Mutating an antibody against Fusobacterium chorismate mutase

The target is chorismate mutase from a Fusobacterium species: MKEELNLEEIRKDIDRIDREMAKLFEERMNVIMKVAEYKKINNMPVKDRAREERVLEKANHIIENKKYVSGFQKILRDIMDFSCELQDEELKK

The starting design is an antibody Fv, numbered sequentially along each chain: VH: EVQLVESGGGLIQPGGSLRLSCVVSGFTISTYSMSWIRQAPGKGLEWVSVIELSGSGQYADSVKGRFTISRDSSQNTLYLQMNSLRAEDTAVYYCARLSPEDYAWGQGTLVTVSS VL: DIQMTQSPSPLSASVGDRVTITCQASQDISDDLNWYQQKPGKAPKLLIHDASTLQAGVPSRFSGSGSGTDFTFTISSLQPEDIATYYCQQGLSWPLTFGGGTKVEIK

Structure prediction before any mutation:
């Protein structure tokens, strides 16, 4: 017997996933604030461009369905850019 | 399975231009930063340029303003446009994916800049 | 730019010797240091990344250590096939930079 598609159940799955993504985003930002404090104490620059590229390239191993890799890299780049904005704000304090 | 094949090298006079190509197979070029590295005869390795995931190029000071890195994702090909060539640009030029978990280098193409 | 200073260069040793190559960065690069082996006429081969992580298929006689500015590459028992030039390379920031290389020869 073939599984019947149910849009309401599919949307509930998406809503659950979106909530988990939001929680992970917040957790990531909290960890980034620790990185900002480390960089302040050690007088380090906020942005390491080459290292950031390597972080993005790891998506090639993490994402099994390769058609999603470039999209994830774009999103993670935006998250990293926002993280740098937060770090810059904290270092001014 | 992963292959990087450089071409476009040759003998050129100072002030001339060449365009290097690197045809890639076994992976999608646009999900990796791609670099050019060169090695002058009998000398060490020198990083020349990278194209970042965004498509933005970064360059060594020795080539900045003269070289331009680009890619064509539909052809899975990396390019290096080299203008205003100098004798000190003489080297084997390697196309490379420098990601440690996905390390790959081509076999290189020789560029000789001589009168 | 981050300068990478590599020593010794060159190096002669006997088969079975412990070989040590050092690399010093002009600023703190954490563990973002790679070691390459290059044989004549060949492209460089990555042996170690992130200071101490061996690439798959690399013999266990190769090892790396260090963090910050001072890094060490070791061949515990030199083999004839280890004749090559070895390079360190920092991967932290553009421009990526290499050490000057250490040519290892059998005496």
């Amino acid at each position: 017997m073939k599984e019947e598609l149910n849009l309401e159940e599919i949307r509930k799955d998406i809503d659950r996933i979106d909530r988990e993504m939001a929680k992970l985003f917040e957790e990531r930002m909290n960890v980034i604030m620790k990185v900002a404090e480390y960089k302040k104490i050690n007088n380090m620059p906020v942005k390491d461009r080459a290292r950031e590229e390597r972080v993005l390239e790891k998506a090639n191993h993490i994402i099994e369905n390769k058609k999603y890799v470039s999209g994830f890299q774009k999103i993670l780049r935006d998250i990293m850019d926002f993280s740098c904005e937060l770090q810059d704000e904290e270092l001014k304090k | 399975e992963v292959q990087l094949v450089e071409s476009g090298g040759g003998l050129i006079q100072p002030g001339g231009s060449l365009r290097l190509s690197c045809v890639v197979s076994g992976f999608t070029i646009s999900t990796y930063s791609m670099s050019w590295i060169r090695q002058a005869p009998g000398k060490g390795l020198e990083w020349v340029s990278v194209i970042e995931l965004s498509g933005s190029g970064q360059y060594a000071d020795s080539v900045k303003g003269r070289f331009t890195i680009s890619r064509d994702s539909s052809q899975n090909t990396l390019y290096l446009q080299m203008n205003s060539l100098r004798a000190e640009d003489t080297a084997v030029y390697y196309c490379a994916r420098l990601s440690p978990e996905d390390y790959a280098w081509g076999q290189g193409t020789l560029v000789t800049v001589s009168s | 730019d981050i300068q990478m200073t590599q020593s010794p260069s060159p190096l002669s040793a006997s088969v079975g010797d412990r070989v040590t190559i050092t690399c010093q960065a002009s600023q703190d690069i954490s563990d973002d240091l790679n070691w390459y082996q290059q044989k004549p006429g060949k492209a460089p081969k990555l042996l170690i990344h992130d200071a101490s992580t061996l690439q798959a298929g690399v013999p266990s006689r190769f090892s790396g250590s260090g963090s910050g500015t001072d890094f060490t590459f070791t061949i515990s028992s030199l083999q004839p096939e280890d004749i090559a030039t070895y390079y360190c390379q920092q991967g932290l920031s553009w421009p990526l930079t290499f050490g000057g290389g250490t040519k290892v020869e059998i005496k």

The heavy chain lies against the target's helices, touching Glu53, Glu57, Asn60, His61 and Gln73. The light chain covers the target's Asp48 to Arg54, where a loop enters an arginine-rich helix. All structures and mutation effects here come from a computer model, not from measurement.

1. Heavy-chain Leu53, in CDR-H2, becomes Ile. The leucine packs against target Leu56 and Gln73, and its backbone hydrogen-bonds to target Glu53. True or false: the variant is predicted to bind less tightly than the starting design. Prediction: false, it binds more tightly and becomes the working design. Isoleucine makes the same contacts, so they leave the gain unexplained.

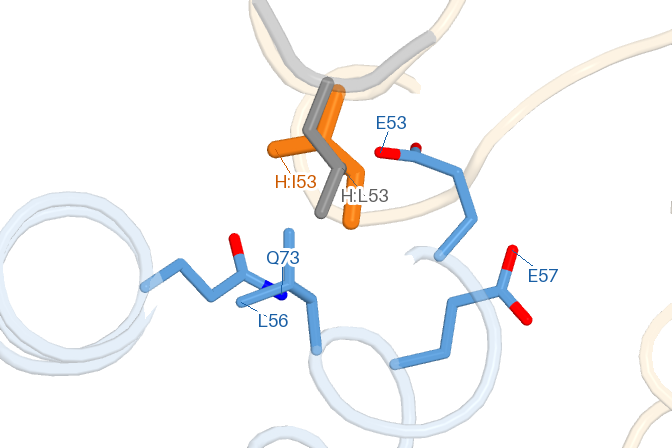
Heavy-chain Leu53 (gray) to Ile (orange), with target Glu53, Leu56, Glu57 and Gln73 (blue). These views use one predicted model apiece and draw its polar contacts as dashes; some don't hold up in repeat predictions, and the text doesn't count them.

2. Light-chain Leu92, which rests on target Asp48, becomes Val. How does the modelled affinity compare with the working design's? Prediction: it matches closely, and leucine stays. Valine still reaches Asp48 and shows a backbone hydrogen bond with target Arg51, suggesting that leucine's extra length adds little.

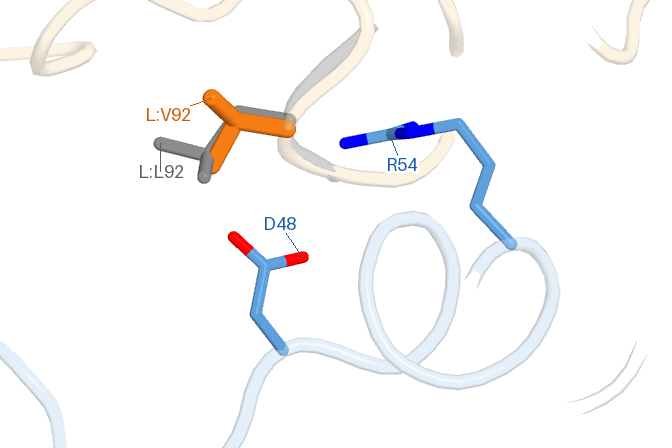
Light-chain Leu92 to Val, with target Asp48 and Arg54.

3. Heavy-chain Thr31 becomes Val. This CDR-H1 threonine hydrogen-bonds to target Asn60 and Gln73 and touches Val69 and Ser70. Is the expected binding stronger or weaker? Prediction: neither, so threonine remains. Valine trades the side-chain bond to Asn60 for packing and keeps both backbone bonds, so the hydroxyl appears dispensable.

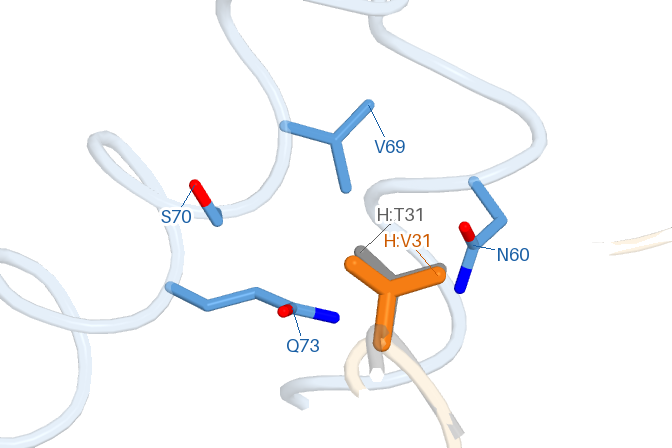
Heavy-chain Thr31 to Val, with target Asn60, Val69, Ser70 and Gln73.

4. Light-chain Gly91, whose backbone hydrogen-bonds to target Arg54, becomes Leu. True or false: this makes a weaker binder in the model. Prediction: false, binding barely shifts, and glycine is kept. Leucine preserves the bond and leans on Arg54. There seems to be room for a side chain, but little reward for a nonpolar one.

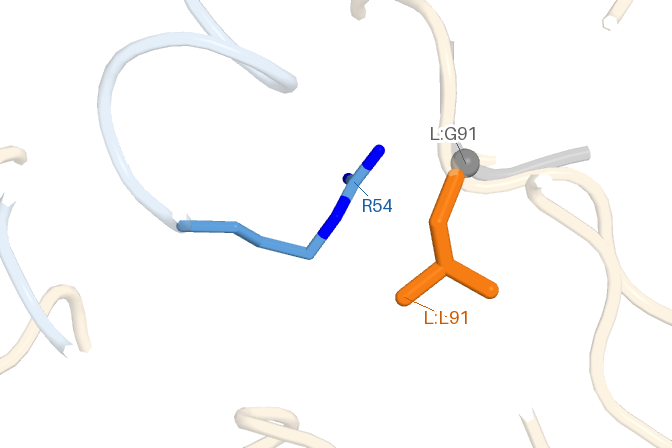
Light-chain Gly91 to Leu, with target Arg54.

5. Heavy-chain Ile53, packed against target Leu56 and Gln73, becomes Thr. True or false: the modelled complex is less tight. Prediction: false, it is roughly equal, and isoleucine stays. Threonine loses Leu56 but hydrogen-bonds to target Glu53 and Arg77, perhaps an even exchange. Like isoleucine, it branches close to the backbone, a shape that may suit this spot.

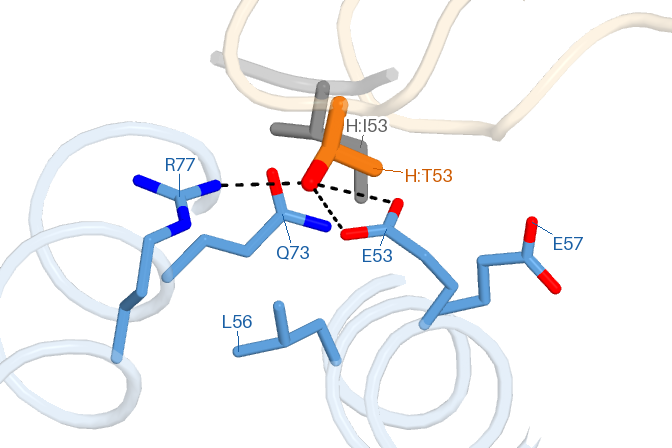
Heavy-chain Ile53 to Thr, with target Glu53, Leu56, Gln73 and Arg77.

6. This step combines heavy-chain Ser30 to Arg, Ile53 to Tyr and Asp102 to Asn with light-chain Trp94 to Thr. In that order, the old residues graze target Gln73, pack on Leu56 and Gln73, hydrogen-bond to His61, and cover Arg49, Ala50 and Glu53. How does the computed affinity compare? Prediction: it falls far short, and the variant is dropped. The model cannot place it reliably. Losing tryptophan's broad surface or crowding position 53 could be responsible, but neither is tested alone here.

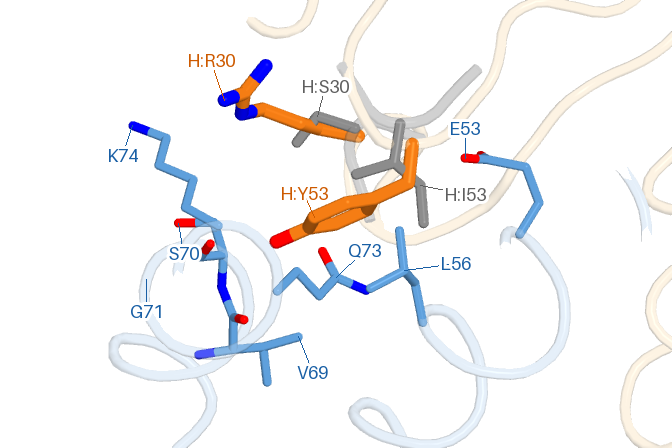
Heavy-chain Ile53 to Tyr and Ser30 to Arg, overlaid on the earlier pose, with target Glu53, Leu56, Ser70 and Gln73.

7. Light-chain Trp94, spread over target Arg49, Ala50 and Glu53, becomes Val. Stronger or weaker, in the model? Prediction: much weaker, so tryptophan stays. Valine finds no stable contact, while heavy-chain Ser33 loses its packing on target Glu53 and light-chain Leu92 leaves target Asp48. The large ring probably steadies the surrounding interface.

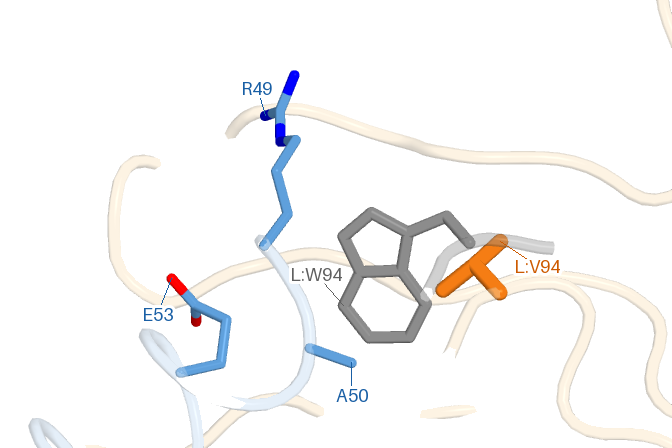
Light-chain Trp94 to Val, with target Arg49, Ala50 and Glu53.

8. Heavy-chain Ile53 to Thr joins light-chain Asp32 to Lys, Leu92 to Phe and Leu96 to Lys. The old residues respectively touch target Leu56 and Gln73, form a salt bridge with Arg54, rest on Asp48, and brush Ala50. True or false: predicted binding weakens. Prediction: true, severely, and the set is discarded. No dependable pose emerges. Thr53 is tolerated alone, which points toward the light chain, where the lysines may be repelled by the target's arginines.

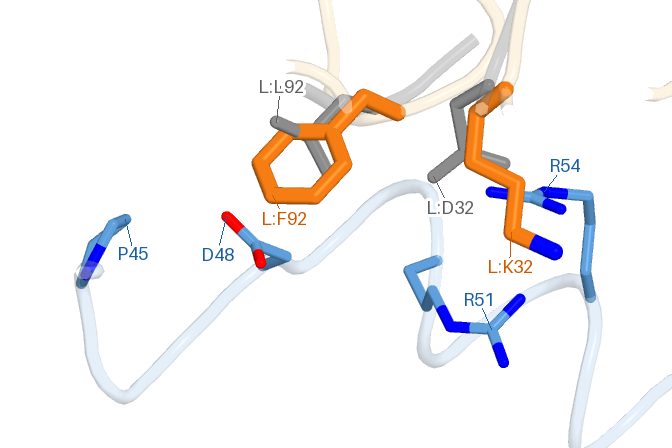
Light-chain Leu92 to Phe and Asp32 to Lys, overlaid on the earlier pose, with target Pro45, Asp48, Arg51 and Arg54.

9. Heavy-chain Glu101, which skims target Lys58 and His61, becomes Asn, and light-chain Gly91, backbone-bonded to target Arg54, becomes Arg. True or false: the variant is expected to bind less tightly. Prediction: true, far less, and neither mutation is kept. Asn101 packs on His61, and heavy-chain Tyr32 loses target Glu57. Arg91 keeps the backbone bond but brings positive charge against Arg54. Since leucine fits there, repulsion is a likelier problem than bulk, though Asn101 may contribute.

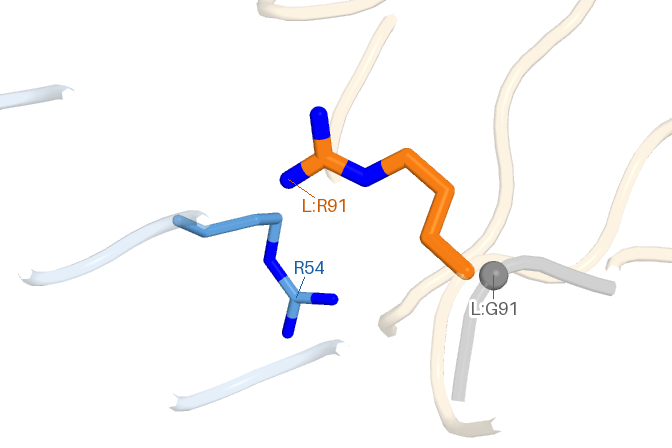
Light-chain Gly91 to Arg, with target Arg54.

10. Heavy-chain Ile53, against target Leu56 and Gln73, becomes Trp, and light-chain Asp32, salt-bridged to target Arg54, becomes Asn. Where does the modelled affinity stand? Prediction: far below the working design, which is retained. The pose is uncertain. Tryptophan may be too large, asparagine cannot form the salt bridge, and either could explain the drop.

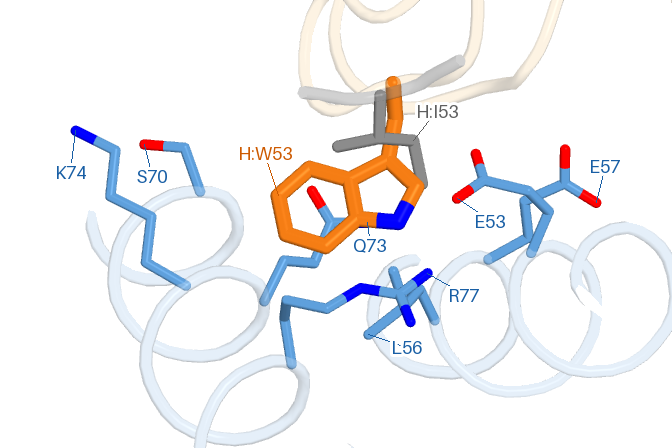
Heavy-chain Ile53 to Trp, overlaid on the earlier pose, with target Glu53, Leu56, Gln73 and Arg77.

11. Heavy-chain Tyr32, lying on target Glu57 and Asn60, becomes Lys. Is the computed binding stronger or weaker? Prediction: weaker, so tyrosine remains. Lysine touches only Asn60 and forms no salt bridge with Glu57. Heavy-chain Ser33 loses its packing on target Glu53, and gains elsewhere, including a salt bridge from heavy-chain Glu101 to target Arg54, do not compensate. A flat ring seems to serve better here than an opposite charge.

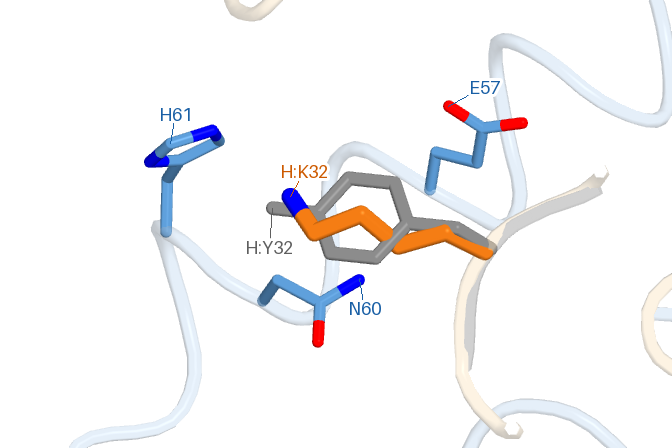
Heavy-chain Tyr32 to Lys, with target Glu57, Asn60 and His61.

12. Heavy-chain Ser33 to Gly and Glu52 to Asp accompany light-chain Leu92 to Ile and Leu96 to Gly. Ser33 hydrogen-bonds to target Glu57, Glu52 forms a salt bridge with target Arg49, and the leucines touch target Asp48 and, faintly, Ala50. True or false: the model gives a weaker binder. Prediction: true, by a wide margin, and all four are dropped. No convincing pose is found. Glycine lacks serine's hydroxyl and aspartate may not reach Arg49, but these effects cannot be separated.

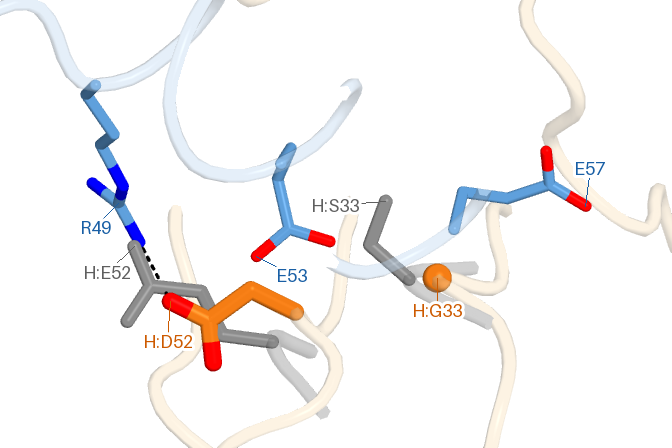
Heavy-chain Glu52 to Asp and Ser33 to Gly, with target Arg49, Glu53 and Glu57.

13. Heavy-chain Glu52 to Asp and Ile53 to Leu come with light-chain Gly91 to Asp and Trp94 to Phe. The old residues respectively contact target Arg49, Leu56, Arg54 and the patch around Ala50. True or false: predicted binding is less tight. Prediction: true, much less, and the working design stands. The variant has no trustworthy placement. Shrinking Trp94 is a suspect, given step 7, as is shortening Glu52, shared with step 12.

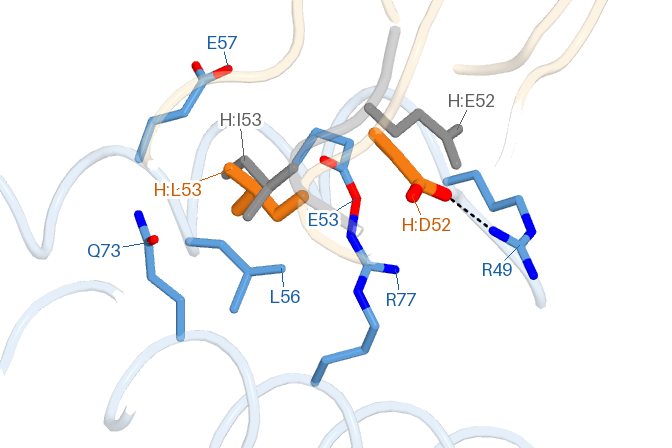
Heavy-chain Ile53 to Leu and Glu52 to Asp, with target Arg49, Glu53, Leu56 and Gln73.

14. Heavy-chain Gln58, with no lasting target contact, becomes Tyr, and light-chain Ser93, which grazes target Ala50, becomes Asp. How does the expected affinity compare? Prediction: it outperforms the working design, and both mutations carry forward. Tyr58 packs on and hydrogen-bonds to target Arg49. Asp93 touches target Lys47 and Asp48 and bonds to the Arg49 backbone, while light-chain Leu92 gains a backbone bond with Ala50. Gripping Arg49 from both chains plausibly helps, though the credit cannot be divided.

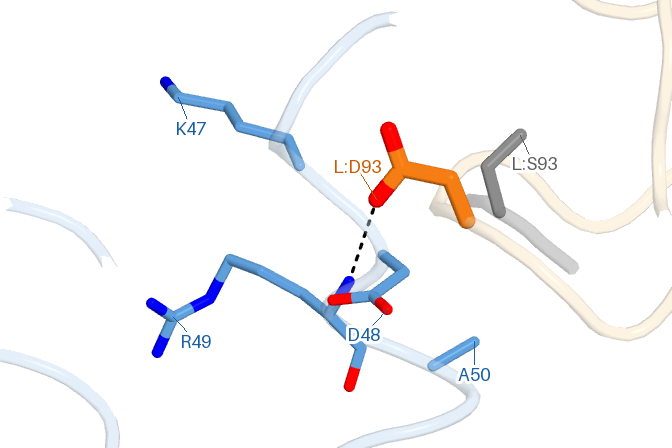
Light-chain Ser93 to Asp, with target Lys47, Asp48, Arg49 and Ala50.

15. Heavy-chain Ser54 to Met and Ser99 to Ala join light-chain Gly91 to Asp and Leu92 to Val. Ser54 has no consistent partner, and Ser99 brushes target Glu57. Gly91 bonds to target Arg54, and Leu92 contacts target Asp48, Ala50 and Arg51. Stronger or weaker, as modelled? Prediction: stronger, and all four are kept. Met54 packs on target Gln73, Lys74 and Arg77, Ala99 packs on Glu57, and Val92 adds a backbone bond with target Arg49. Asp91 takes over the Arg54 salt bridge from light-chain Asp32, and heavy-chain Ser33 also bonds to Arg54. Wider packing and matched charge probably help, but the gain belongs to the set.

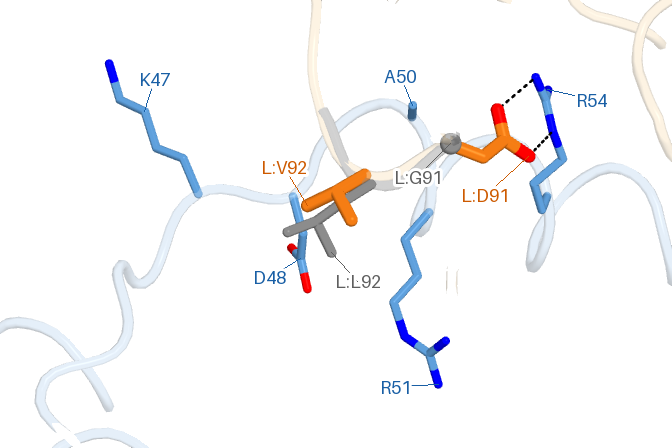
Light-chain Leu92 to Val and Gly91 to Asp, with target Asp48, Ala50, Arg51 and Arg54.

Step 15 gives the best design, with a confidently modelled interface and far better predicted binding than the start: VH: EVQLVESGGGLIQPGGSLRLSCVVSGFTISTYSMSWIRQAPGKGLEWVSVIEIMGSGYYADSVKGRFTISRDSSQNTLYLQMNSLRAEDTAVYYCARLAPEDYAWGQGTLVTVSS VL: DIQMTQSPSPLSASVGDRVTITCQASQDISDDLNWYQQKPGKAPKLLIHDASTLQAGVPSRFSGSGSGTDFTFTISSLQPEDIATYYCQQDVDWPLTFGGGTKVEIK

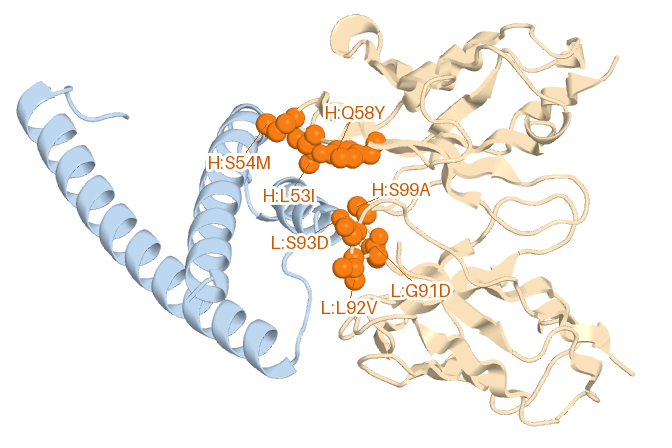
The final complex, with the target pale blue, the binder pale orange and the changed side chains as orange spheres.

The predictions favor broad aromatic side chains at light-chain 94, where tryptophan covers target Arg49, Ala50 and Glu53, and at heavy-chain 32, where tyrosine lies on target Glu57 and Asn60. At heavy-chain 53 they favor compact isoleucine or threonine. Heavy-chain 31 and light-chain 92 both accept valine, keeping their backbone bonds.

With less certainty, because the mutations come in groups, they favor acids facing the target's arginines: heavy-chain Glu52 at Arg49, light-chain Asp32 at Arg51 and light-chain Asp91 at Arg54. The same caution applies to keeping heavy-chain Ser33 and to extending the interface with heavy-chain Met54 and Tyr58 and light-chain Asp93. They argue against shrinking light-chain Trp94 or replacing heavy-chain Tyr32 with lysine and, more tentatively, against large rings at heavy-chain 53 or positive charge near target Arg51 and Arg54.